# Design review: an antibody Fv against a PH domain-containing protein

The target was a PH domain-containing protein, possibly a single domain of it, and the binder was an antibody Fv.

Target sequence: MEQQIEAKLTGTDSTIDGTLEPIAYGNFTKAYEFKSVDGTLHLIIAQEADGGWIRLTGTEPYLSSWIDELAAQVG

Starting design: VH: QVQLKESGPGLVAPSQSLSITCTVSGFDLSYNDVNWVRQPPEKGLEWLGMIYPLGDTEYNSALKSRLSITKDNSKSQVFLKMNSLQTDDTARYYCAMLKIGRGRDYWGQGTLVTVSA VL: NIMMTQSPSSLAVSAGEKVTMSCKSSQSLSYNKGKKRHLAWYQQKPGQSPKLLIYWASTRYSGVPDRFTGSGSGTDFTLTINSVQTEDLAVYYCHQYLSLYTFGGGTKLEIK

A model of the two together, with the target as the first chain:
């Protein structure tokens, strides 16, 4: 159904390139795993029933704004 | 109805370890994080750390070497352990679900831990 | 680590007066391309647990009276109480949630 997509995060010095892959977790309607190309960042986000997004896990350093950046890139 | 309740030892001797249990109800630990915050008497709030739904943890960097947060999702319990206690670790210890960006904020009543010889 | 500094440490006012208090962060809480400001205010009344008052710098939490107003951006934020009520006796903490979590040292509000 949903396919892996290329995604970007805004880093301190440059864009952090990576991929978003749909995953299944619990009763979430949508959940995605982000992995950066260089292997240093890993985030899992999920959409709650009311449409908002949360972080389920991830690698530090982490910015809370990255949840919204990734959510905007999923269709 | 979301509730969090801390249960701790009350009095602990210096150099010993602190163990506190947070028992939650009204939400599922496999979907929600839990935070630990402490407050020394007549002083401010200090964030200690958190555990994410998937079980990874983050800690206040100043305290990280002494802290361990774990949980048991099936028992709805989160555990805080702090090693090598000193008298300035005397505080009220809270557990909280802090989904601030989602407009959700729930705190336990806190449990007082006194570190005294 | 993002450090948070509040001022003043305490103040006393009469009921009905306007109060402002300041919170400064060591780094911007406004993400470069987003407009969200990762700053919250907590209220802690004597003997109670902290309660969320304001988030996203200016959004009131459910049930918070409109006399409470949050403002500011970047590194400088203000909580304003337009007409202080006796039940507003509390310590007010600012709190950043951009990178992990940090509380300010608090501002104690007393009512004369």
């Amino acid at each position: 159904m949903e396919q892996q997509i290329e995604a970007k995060l805004t880093g301190t010095d440059s864009t952090i390139d990576g991929t978003l892959e749909p995953i299944a977790y619990g009763n979430f309607t949508k959940a995605y795993e982000f992995k950066s190309v260089d292997g240093t960042l890993h985030l899992i986000i999920a959409q709650e029933a009311d449409g908002g997004w949360i972080r389920l896990t991830g690698t530090e350093p982490y910015l809370s704004s990255w949840i919204d950046e990734l959510a905007a890139q999923v269709g | 109805q979301v509730q969090l309740k801390e249960s701790g030892p009350g009095l602990v001797a210096p150099s010993q370890s602190l163990s506190i249990t947070c028992t939650v109800s009204g939400f599922d630990l496999s979907y929600n994080d839990v935070n630990w915050v402490r407050q020394p008497p007549e002083k401010g709030l200090e964030w200690l750390g958190m555990i994410y739904p998937l079980g990874d943890t983050e800690y206040n960097s100043a305290l990280k070497s002494r802290l361990s947060i774990t949980k048991d999702n099936s028992k709805s319990q989160v555990f805080l352990k702090m090693n090598s206690l000193q008298t300035d670790d005397t505080a009220r210890y809270y557990c909280a679900m802090l989904k601030i960006g989602r407009g959700r904020d729930y705190w336990g009543q806190g449990t007082l831990v006194t570190v005294s010889a | 680590n993002i450090m948070m500094t509040q001022s003043p440490s305490s103040l006393a006012v009469s009921a009905g007066e306007k109060v402002t208090m300041s919170c400064k962060s060591s780094q911007s809480l406004s993400y470069n391309k987003g407009k969200k400001r990762h700053l919250a205010w907590y209220q802690q009344k004597p003997g109670q647990s902290p309660k969320l008052l304001i988030y996203w710098a200016s959004t009131r939490y459910s049930g918070v009276p409109d006399r409470f107003t949050g403002s500011g951006s970047g590194t400088d934020f203000t909580l304003t109480i337009n007409s202080v009520q006796t039940e507003d006796l509390a310590v007010y903490y600012c709190h950043q949630y951009l990178s992990l979590y940090t509380f300010g040292g608090g501002t104690k509000l007393e009512i004369k």

All structures and outcomes here were computed, not measured, and experiments might disagree. Numbering runs sequentially along each chain, not by an antibody scheme.

At the start, heavy CDR-H1 lay against the target's Tyr25–Phe28 loop, and CDR-H2 covered its Arg55–Thr57 strand. In CDR-H3, heavy Lys99, Arg102 and Arg104 faced an acidic patch formed by target Glu48 and Asp50. The light chain met target Leu63 and the helix carrying Ser64, Ser65, Asp68 and Glu69. Each variant was compared with its parent, the best design up to then.

## CDR-H3 and CDR-H2 along the target's strands

For the heavy p.Lys99Arg variant, the interface was predicted to bind better. Lysine had formed a salt bridge with target Glu48, whereas arginine lay against target Ile54 and hydrogen-bonded to the Arg55 backbone. Its longer reach and flat guanidinium group may have suited this strand surface. The variant became the parent.

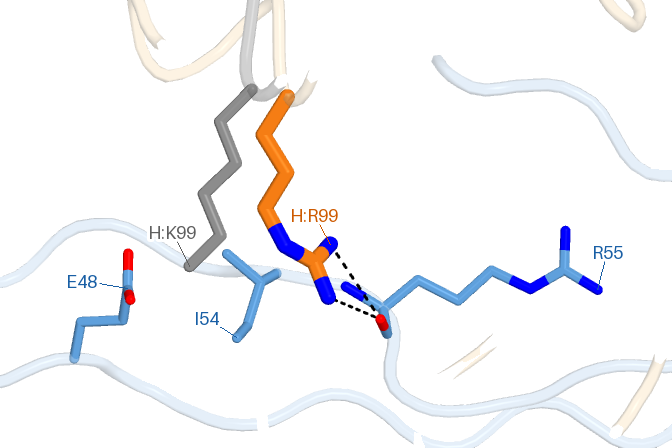
Heavy p.Lys99Arg near target Glu48, Ile54 and Arg55, with the old side chain gray, the new one orange and target residues blue. These views use one predicted model apiece and draw its polar contacts as dashes; the text goes by what most predictions agree on, which may be fewer bonds.

Heavy p.Leu54Trp and light p.Tyr101Phe were evaluated together, giving a far looser predicted binder that was dropped. Heavy Leu54 had nestled against target Tyr25, Leu56 and Thr57, while light Tyr101 only grazed target Tyr62. The variant could not be placed reliably. Crowding by tryptophan was plausible, but neither mutation was tested alone.

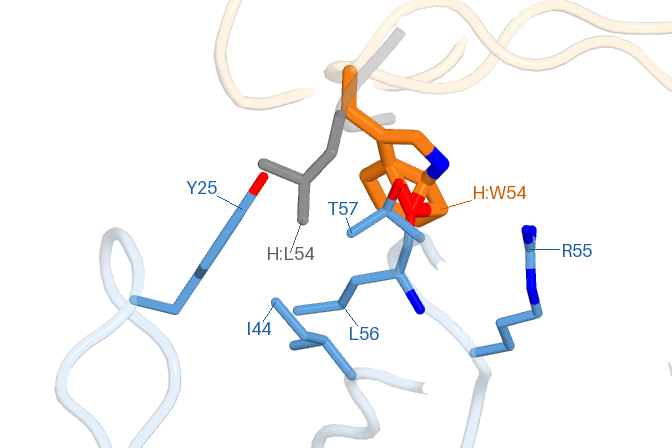
Heavy p.Leu54Trp with target Tyr25, Ile44 and Arg55–Thr57.

In the next variant, heavy p.Asp56His with heavy p.Arg104Asn sharply reduced predicted binding, and the parent stayed. Heavy Asp56 had hydrogen-bonded to target Thr57 and the Gly58 backbone, and heavy Arg104 had paired with target Glu48. Either loss could have mattered, and no dependable pose emerged to distinguish them.

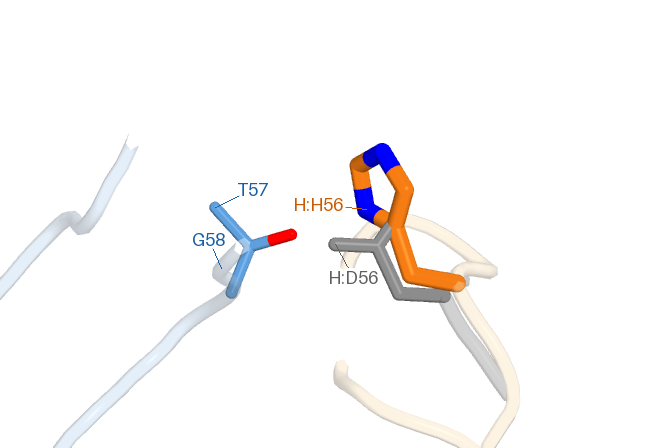
Heavy p.Asp56His, overlaid on the parent's pose, with target Thr57 and Gly58.

Following heavy p.Tyr52Phe and p.Asp56Ser, the Fv was modelled to bind much more weakly, and the pair was discarded. Heavy Tyr52 had covered target Arg55–Thr57 and hydrogen-bonded to Arg55. The variant lacked both that hydroxyl and the heavy Asp56 carboxylate, which may have left too few polar anchors on the strand. Its placement was uncertain.

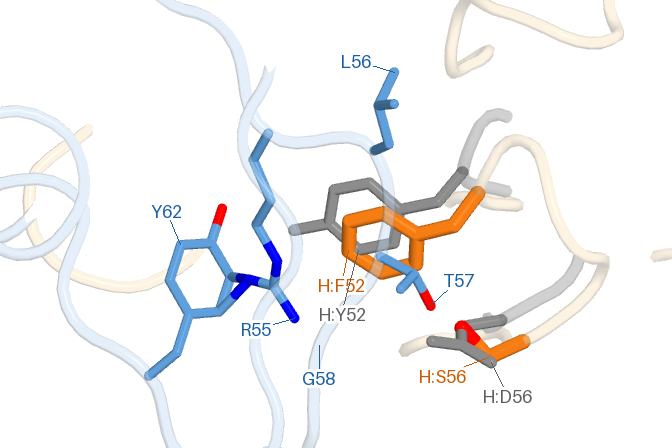
Heavy p.Tyr52Phe and p.Asp56Ser, overlaid on the parent's pose, with target Arg55–Gly58 and Tyr62.

Heavy p.Tyr52Asp was expected to weaken binding greatly and was not kept. No convincing pose was found, but a short, charged side chain probably could not replace the ring's broad contact with target Arg55, Leu56 and Thr57.

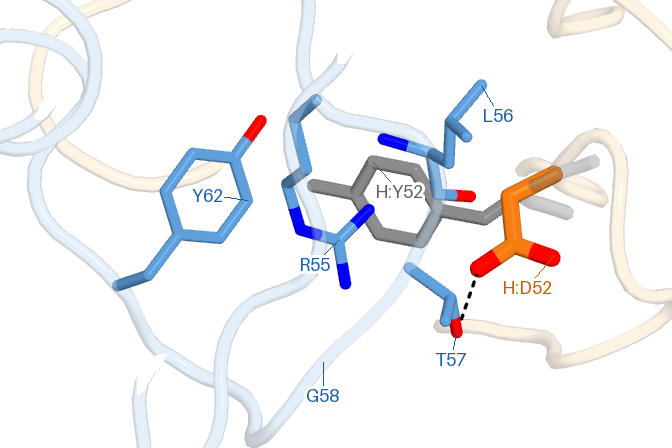
Heavy p.Tyr52Asp with target Arg55–Gly58 and Tyr62.

For the variant with heavy p.Asp56Tyr and p.Arg102Gln, predicted binding was worse. Heavy Tyr56 rested on target Glu60 and Pro61 instead of hydrogen-bonding to the strand. Heavy Gln102 exchanged arginine's salt bridges to target Glu48 and Asp50 for hydrogen bonds to Asp68 and the Trp53 backbone. The pose shifted and CDR-H1 lost contact with target Tyr25 and Gly26, a cost the new contacts apparently did not cover. The parent was retained.

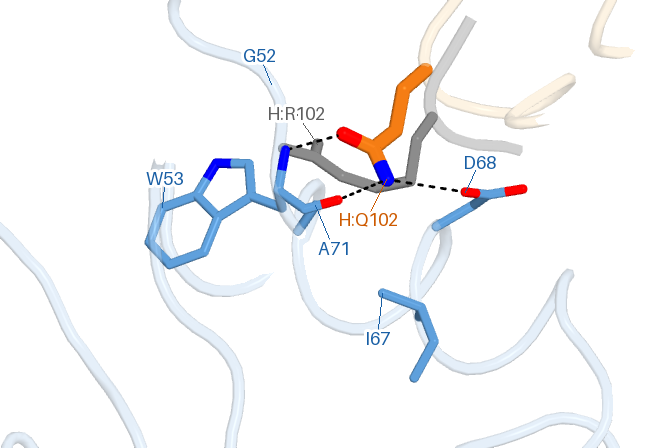
Heavy p.Arg102Gln, with the parent overlaid on the new pose, near target Gly52, Trp53, Ile67 and Asp68.

Heavy p.Arg99Asn and p.Arg102Pro came next, and the result was a much looser binder by prediction. Both arginines had lain against target Ile54, and heavy Arg102 also bridged to the acidic patch. Lost packing, lost charge or proline's constraint on the loop might have been responsible, but the pose was unresolved. Neither mutation was kept.

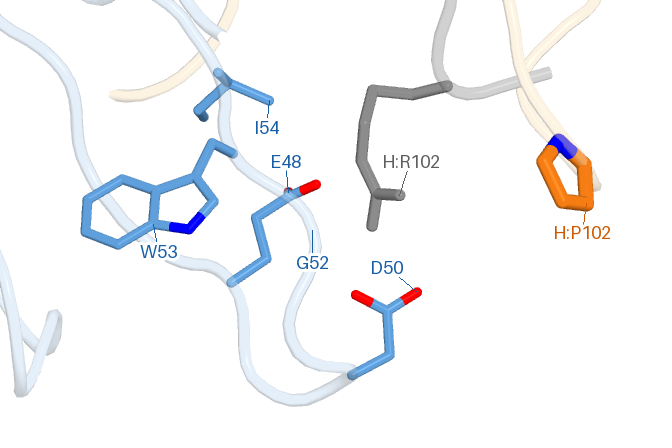
Heavy p.Arg102Pro, overlaid on the parent's pose, with target Glu48, Asp50 and Gly52–Ile54.

## The target's helix and Tyr25 loop

In CDR-L1, light p.Gly34Thr reduced predicted binding and was set aside. Glycine had made no lasting target contact, and threonine merely brushed target Ser65. Elsewhere, heavy Arg102 left target Ile54, while heavy Arg104 and light His38 gained polar contacts. These mixed changes did not clearly explain the result.

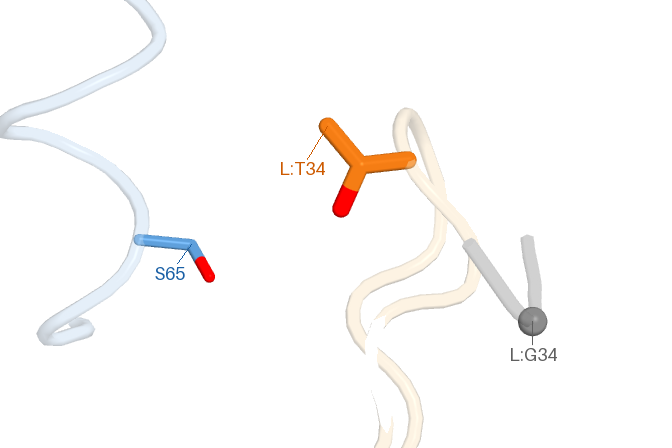
Light p.Gly34Thr, with the parent overlaid on the new pose, beside target Ser65.

Following heavy p.Gly101Arg, the Fv was predicted to bind about as strongly as before. Where glycine had no stable contact, arginine reached from CDR-H3 to the target helix, hydrogen-bonding to Ser64, lying against Ile67 and pairing with Asp68. Hydrogen bonds lost at heavy Leu54, heavy Asp56 and light Tyr97 may have offset this. The parent was unchanged.

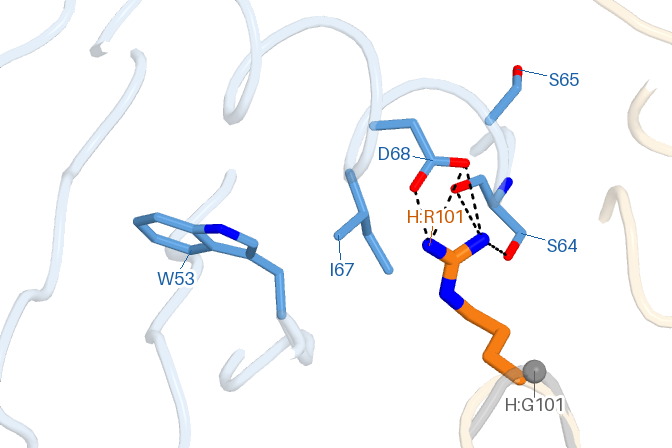
Heavy p.Gly101Arg with target Trp53, Ser64, Ile67 and Asp68.

Heavy p.Tyr31Glu with light p.Tyr97Phe was expected to leave binding much as it was, and the pair was not adopted. Heavy Glu31 gave up packing against target Tyr25 and Gly26, but kept contact with Phe28 and the Asn27 backbone. An added hydrogen bond to the target Asn27 side chain perhaps compensated. Light Phe97 preserved a backbone hydrogen bond to target Ser64, which needed no tyrosine hydroxyl.

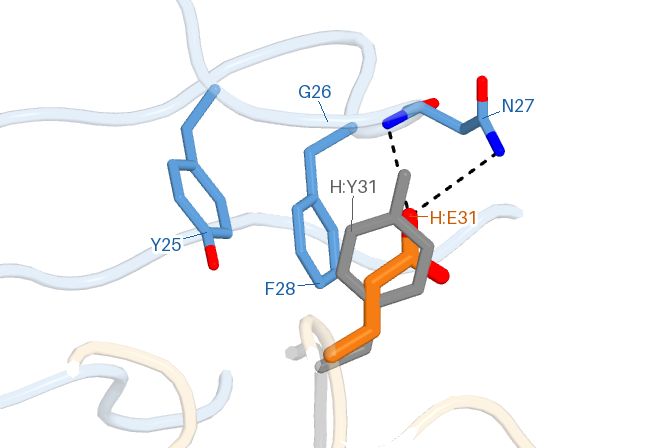
Heavy p.Tyr31Glu with target Tyr25–Phe28.

For the variant combining heavy p.Tyr31Phe, heavy p.Arg104Ser and light p.Tyr31Phe, computed binding was far worse. Heavy Tyr31 had hydrogen-bonded to the target backbone at Asn27, light Tyr31 had done so at Thr10 and Gly11, and heavy Arg104 had paired with target Glu48. Removing these polar groups together may have been too costly, though no trustworthy pose was available. All were dropped.

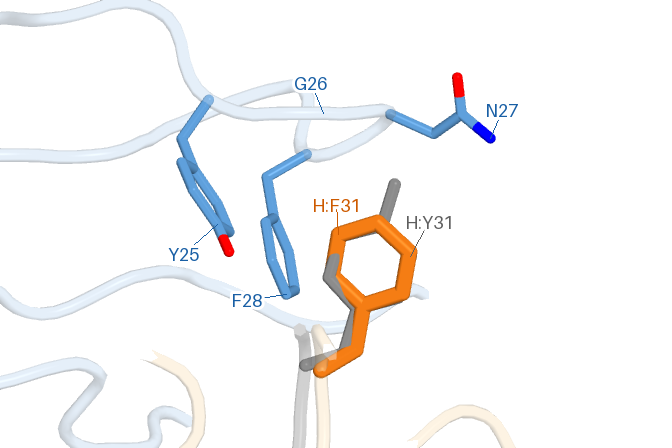
Heavy p.Tyr31Phe with target Tyr25–Phe28.

Heavy p.Ser30Ala, evaluated alone, gave a far looser predicted binder and was rejected. Serine had hydrogen-bonded to target Tyr25 through its own backbone, which alanine shares, so the contacts did not explain the loss. The variant had no well-defined placement.

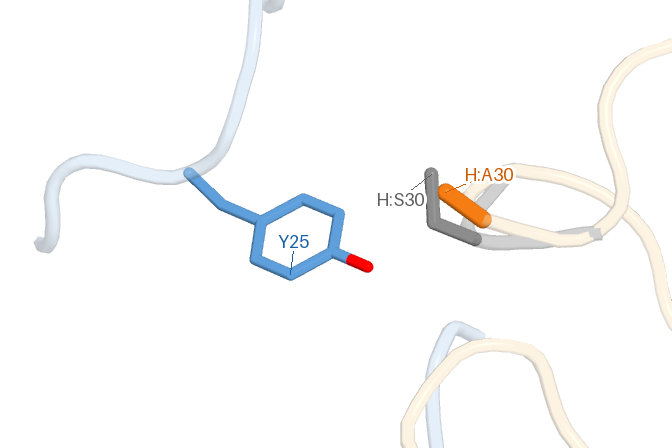
Heavy p.Ser30Ala beside target Tyr25.

In combination, heavy p.Gly101Arg, light p.Tyr31Asp and light p.Lys33Ile boosted predicted binding. Heavy Arg101 again engaged target Ser64, Ile67 and Asp68. Light Ile33 leaned on target Glu69, where lysine had made no persistent contact. Light Asp31 stayed against target Ser65, but lost tyrosine's contacts with Thr10, Gly11 and Leu63 and sat near the like-charged Asp68. Since heavy Arg101 alone had been neutral, one or both light mutations presumably contributed, possibly in concert with it. This became the parent.

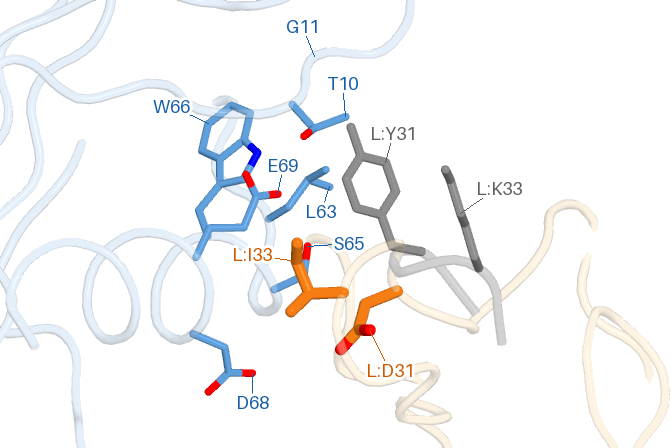
Light p.Tyr31Asp and p.Lys33Ile with target Thr10, Leu63, Ser65, Asp68 and Glu69.

## The acidic patch and the neighbouring strand

Following heavy p.Arg99Lys and p.Arg102Asn, modelled binding was about as strong as before, and the parent stayed. Heavy Lys99 kept the salt bridge that arginine made to target Glu48 in this parent, but lost the Ile54 contact. Heavy Asn102 only skimmed the target, giving up salt bridges to Glu48 and Asp50. Those bridges therefore seemed dispensable here, perhaps because heavy Arg101 now also anchored the loop.

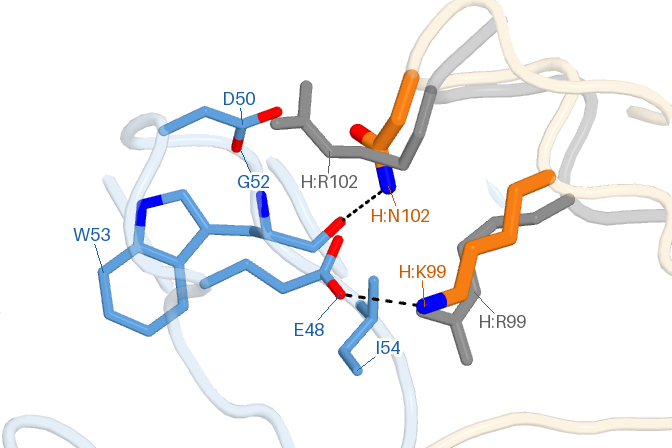
Heavy p.Arg99Lys and p.Arg102Asn with target Glu48, Asp50 and Gly52–Ile54.

Heavy p.Glu58Lys with heavy p.Arg102His was expected to weaken binding severely and was discarded. Heavy Lys58 removed a like-charge pairing with target Glu60 and hydrogen-bonded to the Gly58 backbone. Heavy His102 bonded to the target Trp53 backbone but lost the salt bridges, and target Ile54 lost contact with heavy positions 99 and 102. Similar losses had just been tolerated, so the contacts did not account for so large a drop.

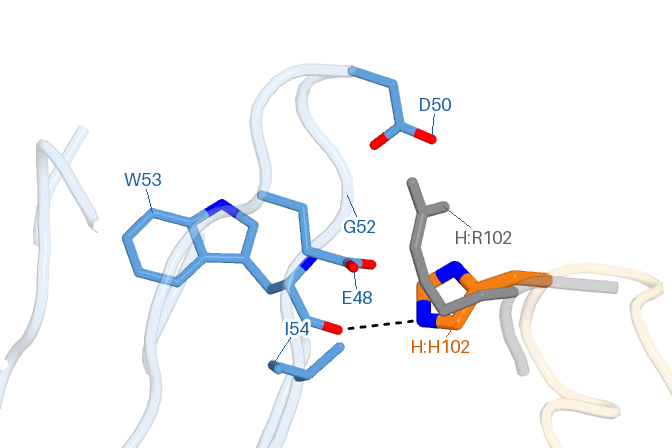
Heavy p.Arg102His with target Glu48, Asp50 and Gly52–Ile54.

For the heavy p.Asp56Asn variant, the interface was predicted to bind far worse, and the parent was kept. Aspartate had hydrogen-bonded to target Thr57 and the Gly58 backbone. Asparagine is similar in size, but is neutral and replaces an acceptor oxygen with a donor group. Although no reliable pose emerged, this suggested that the carboxylate itself mattered.

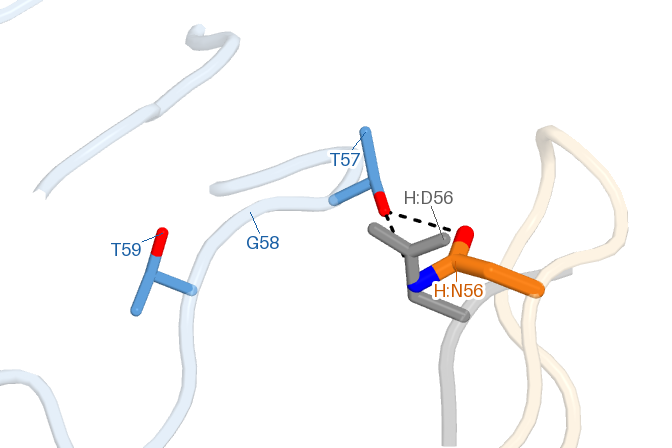
Heavy p.Asp56Asn with target Thr57, Gly58 and Thr59.

## CDR-L3 and the heavy loops

Heavy p.Asp105Asn and light p.Tyr97Trp were evaluated together, yielding a tighter predicted binder that became the parent. Light Trp97 settled against target Ser64, which tyrosine had scarcely reached in the preceding design, while light His38 lost its hydrogen bond to that serine. Heavy position 105 had no sustained target contact before or after. The larger ring, the removal of negative charge from a loop facing acidic residues, or both may have helped.

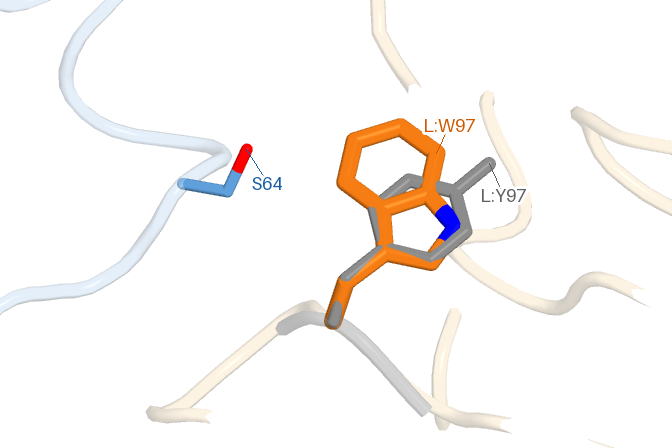
Light p.Tyr97Trp beside target Ser64.

In that binder, heavy p.Tyr52Phe with light p.Leu98Tyr boosted predicted binding, and both were kept. Heavy Phe52 lost the hydrogen bond to target Arg55 but still covered Arg55–Thr57. Light Tyr98 retained its backbone hydrogen bond with target Ser64 and added packing against Leu63, a possible but unisolated source of the gain. Light His38 regained its bond to target Ser64, and light Asn32 left target Thr10. The tolerance of heavy Phe52 suggested that heavy p.Asp56Ser had driven the earlier paired loss, although the parents differed.

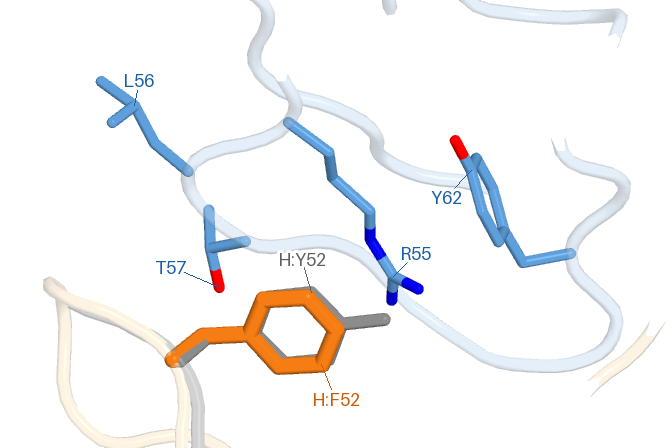
Heavy p.Tyr52Phe with target Arg55–Thr57 and Tyr62.

## The whole interface

This last variant was the best overall, with a confidently modelled interface and far better predicted binding than the start. It carried heavy p.Tyr52Phe, p.Lys99Arg, p.Gly101Arg and p.Asp105Asn, and light p.Tyr31Asp, p.Lys33Ile, p.Tyr97Trp and p.Leu98Tyr.

Final design: VH: QVQLKESGPGLVAPSQSLSITCTVSGFDLSYNDVNWVRQPPEKGLEWLGMIFPLGDTEYNSALKSRLSITKDNSKSQVFLKMNSLQTDDTARYYCAMLRIRRGRNYWGQGTLVTVSA VL: NIMMTQSPSSLAVSAGEKVTMSCKSSQSLSDNIGKKRHLAWYQQKPGQSPKLLIYWASTRYSGVPDRFTGSGSGTDFTLTINSVQTEDLAVYYCHQWYSLYTFGGGTKLEIK

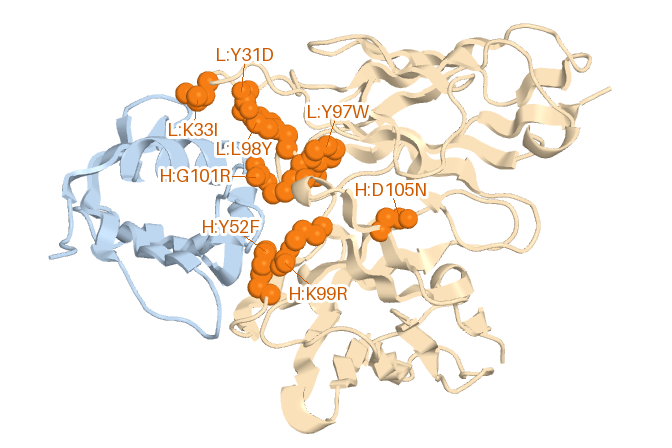
The final complex, with the target pale blue, the binder pale orange and side chains that differ from the start as orange spheres.

Along the target's Arg55–Gly58 strand, the predictions favored an aromatic ring at heavy 52 and aspartate at heavy 56. They also favored a basic CDR-H3, with arginine at heavy 99 near target Ile54 and Glu48. At the target helix, they preferred heavy Arg101 combined with light Asp31 and Ile33, along with large aromatics at light 97 and 98, although each of these gains came from grouped mutations.

The predictions argued against replacing heavy Asp56, even with asparagine, and against heavy Asp52, heavy Ala30 and light Thr34. Heavy Leu54, Glu58 and Arg104 looked safest left alone, on the weaker evidence of combined variants; heavy Glu58 paired with target Arg55 in the final model despite its closeness to target Glu60. Heavy Glu31 and Asn102 were each tolerated within a pair, without predicted gain.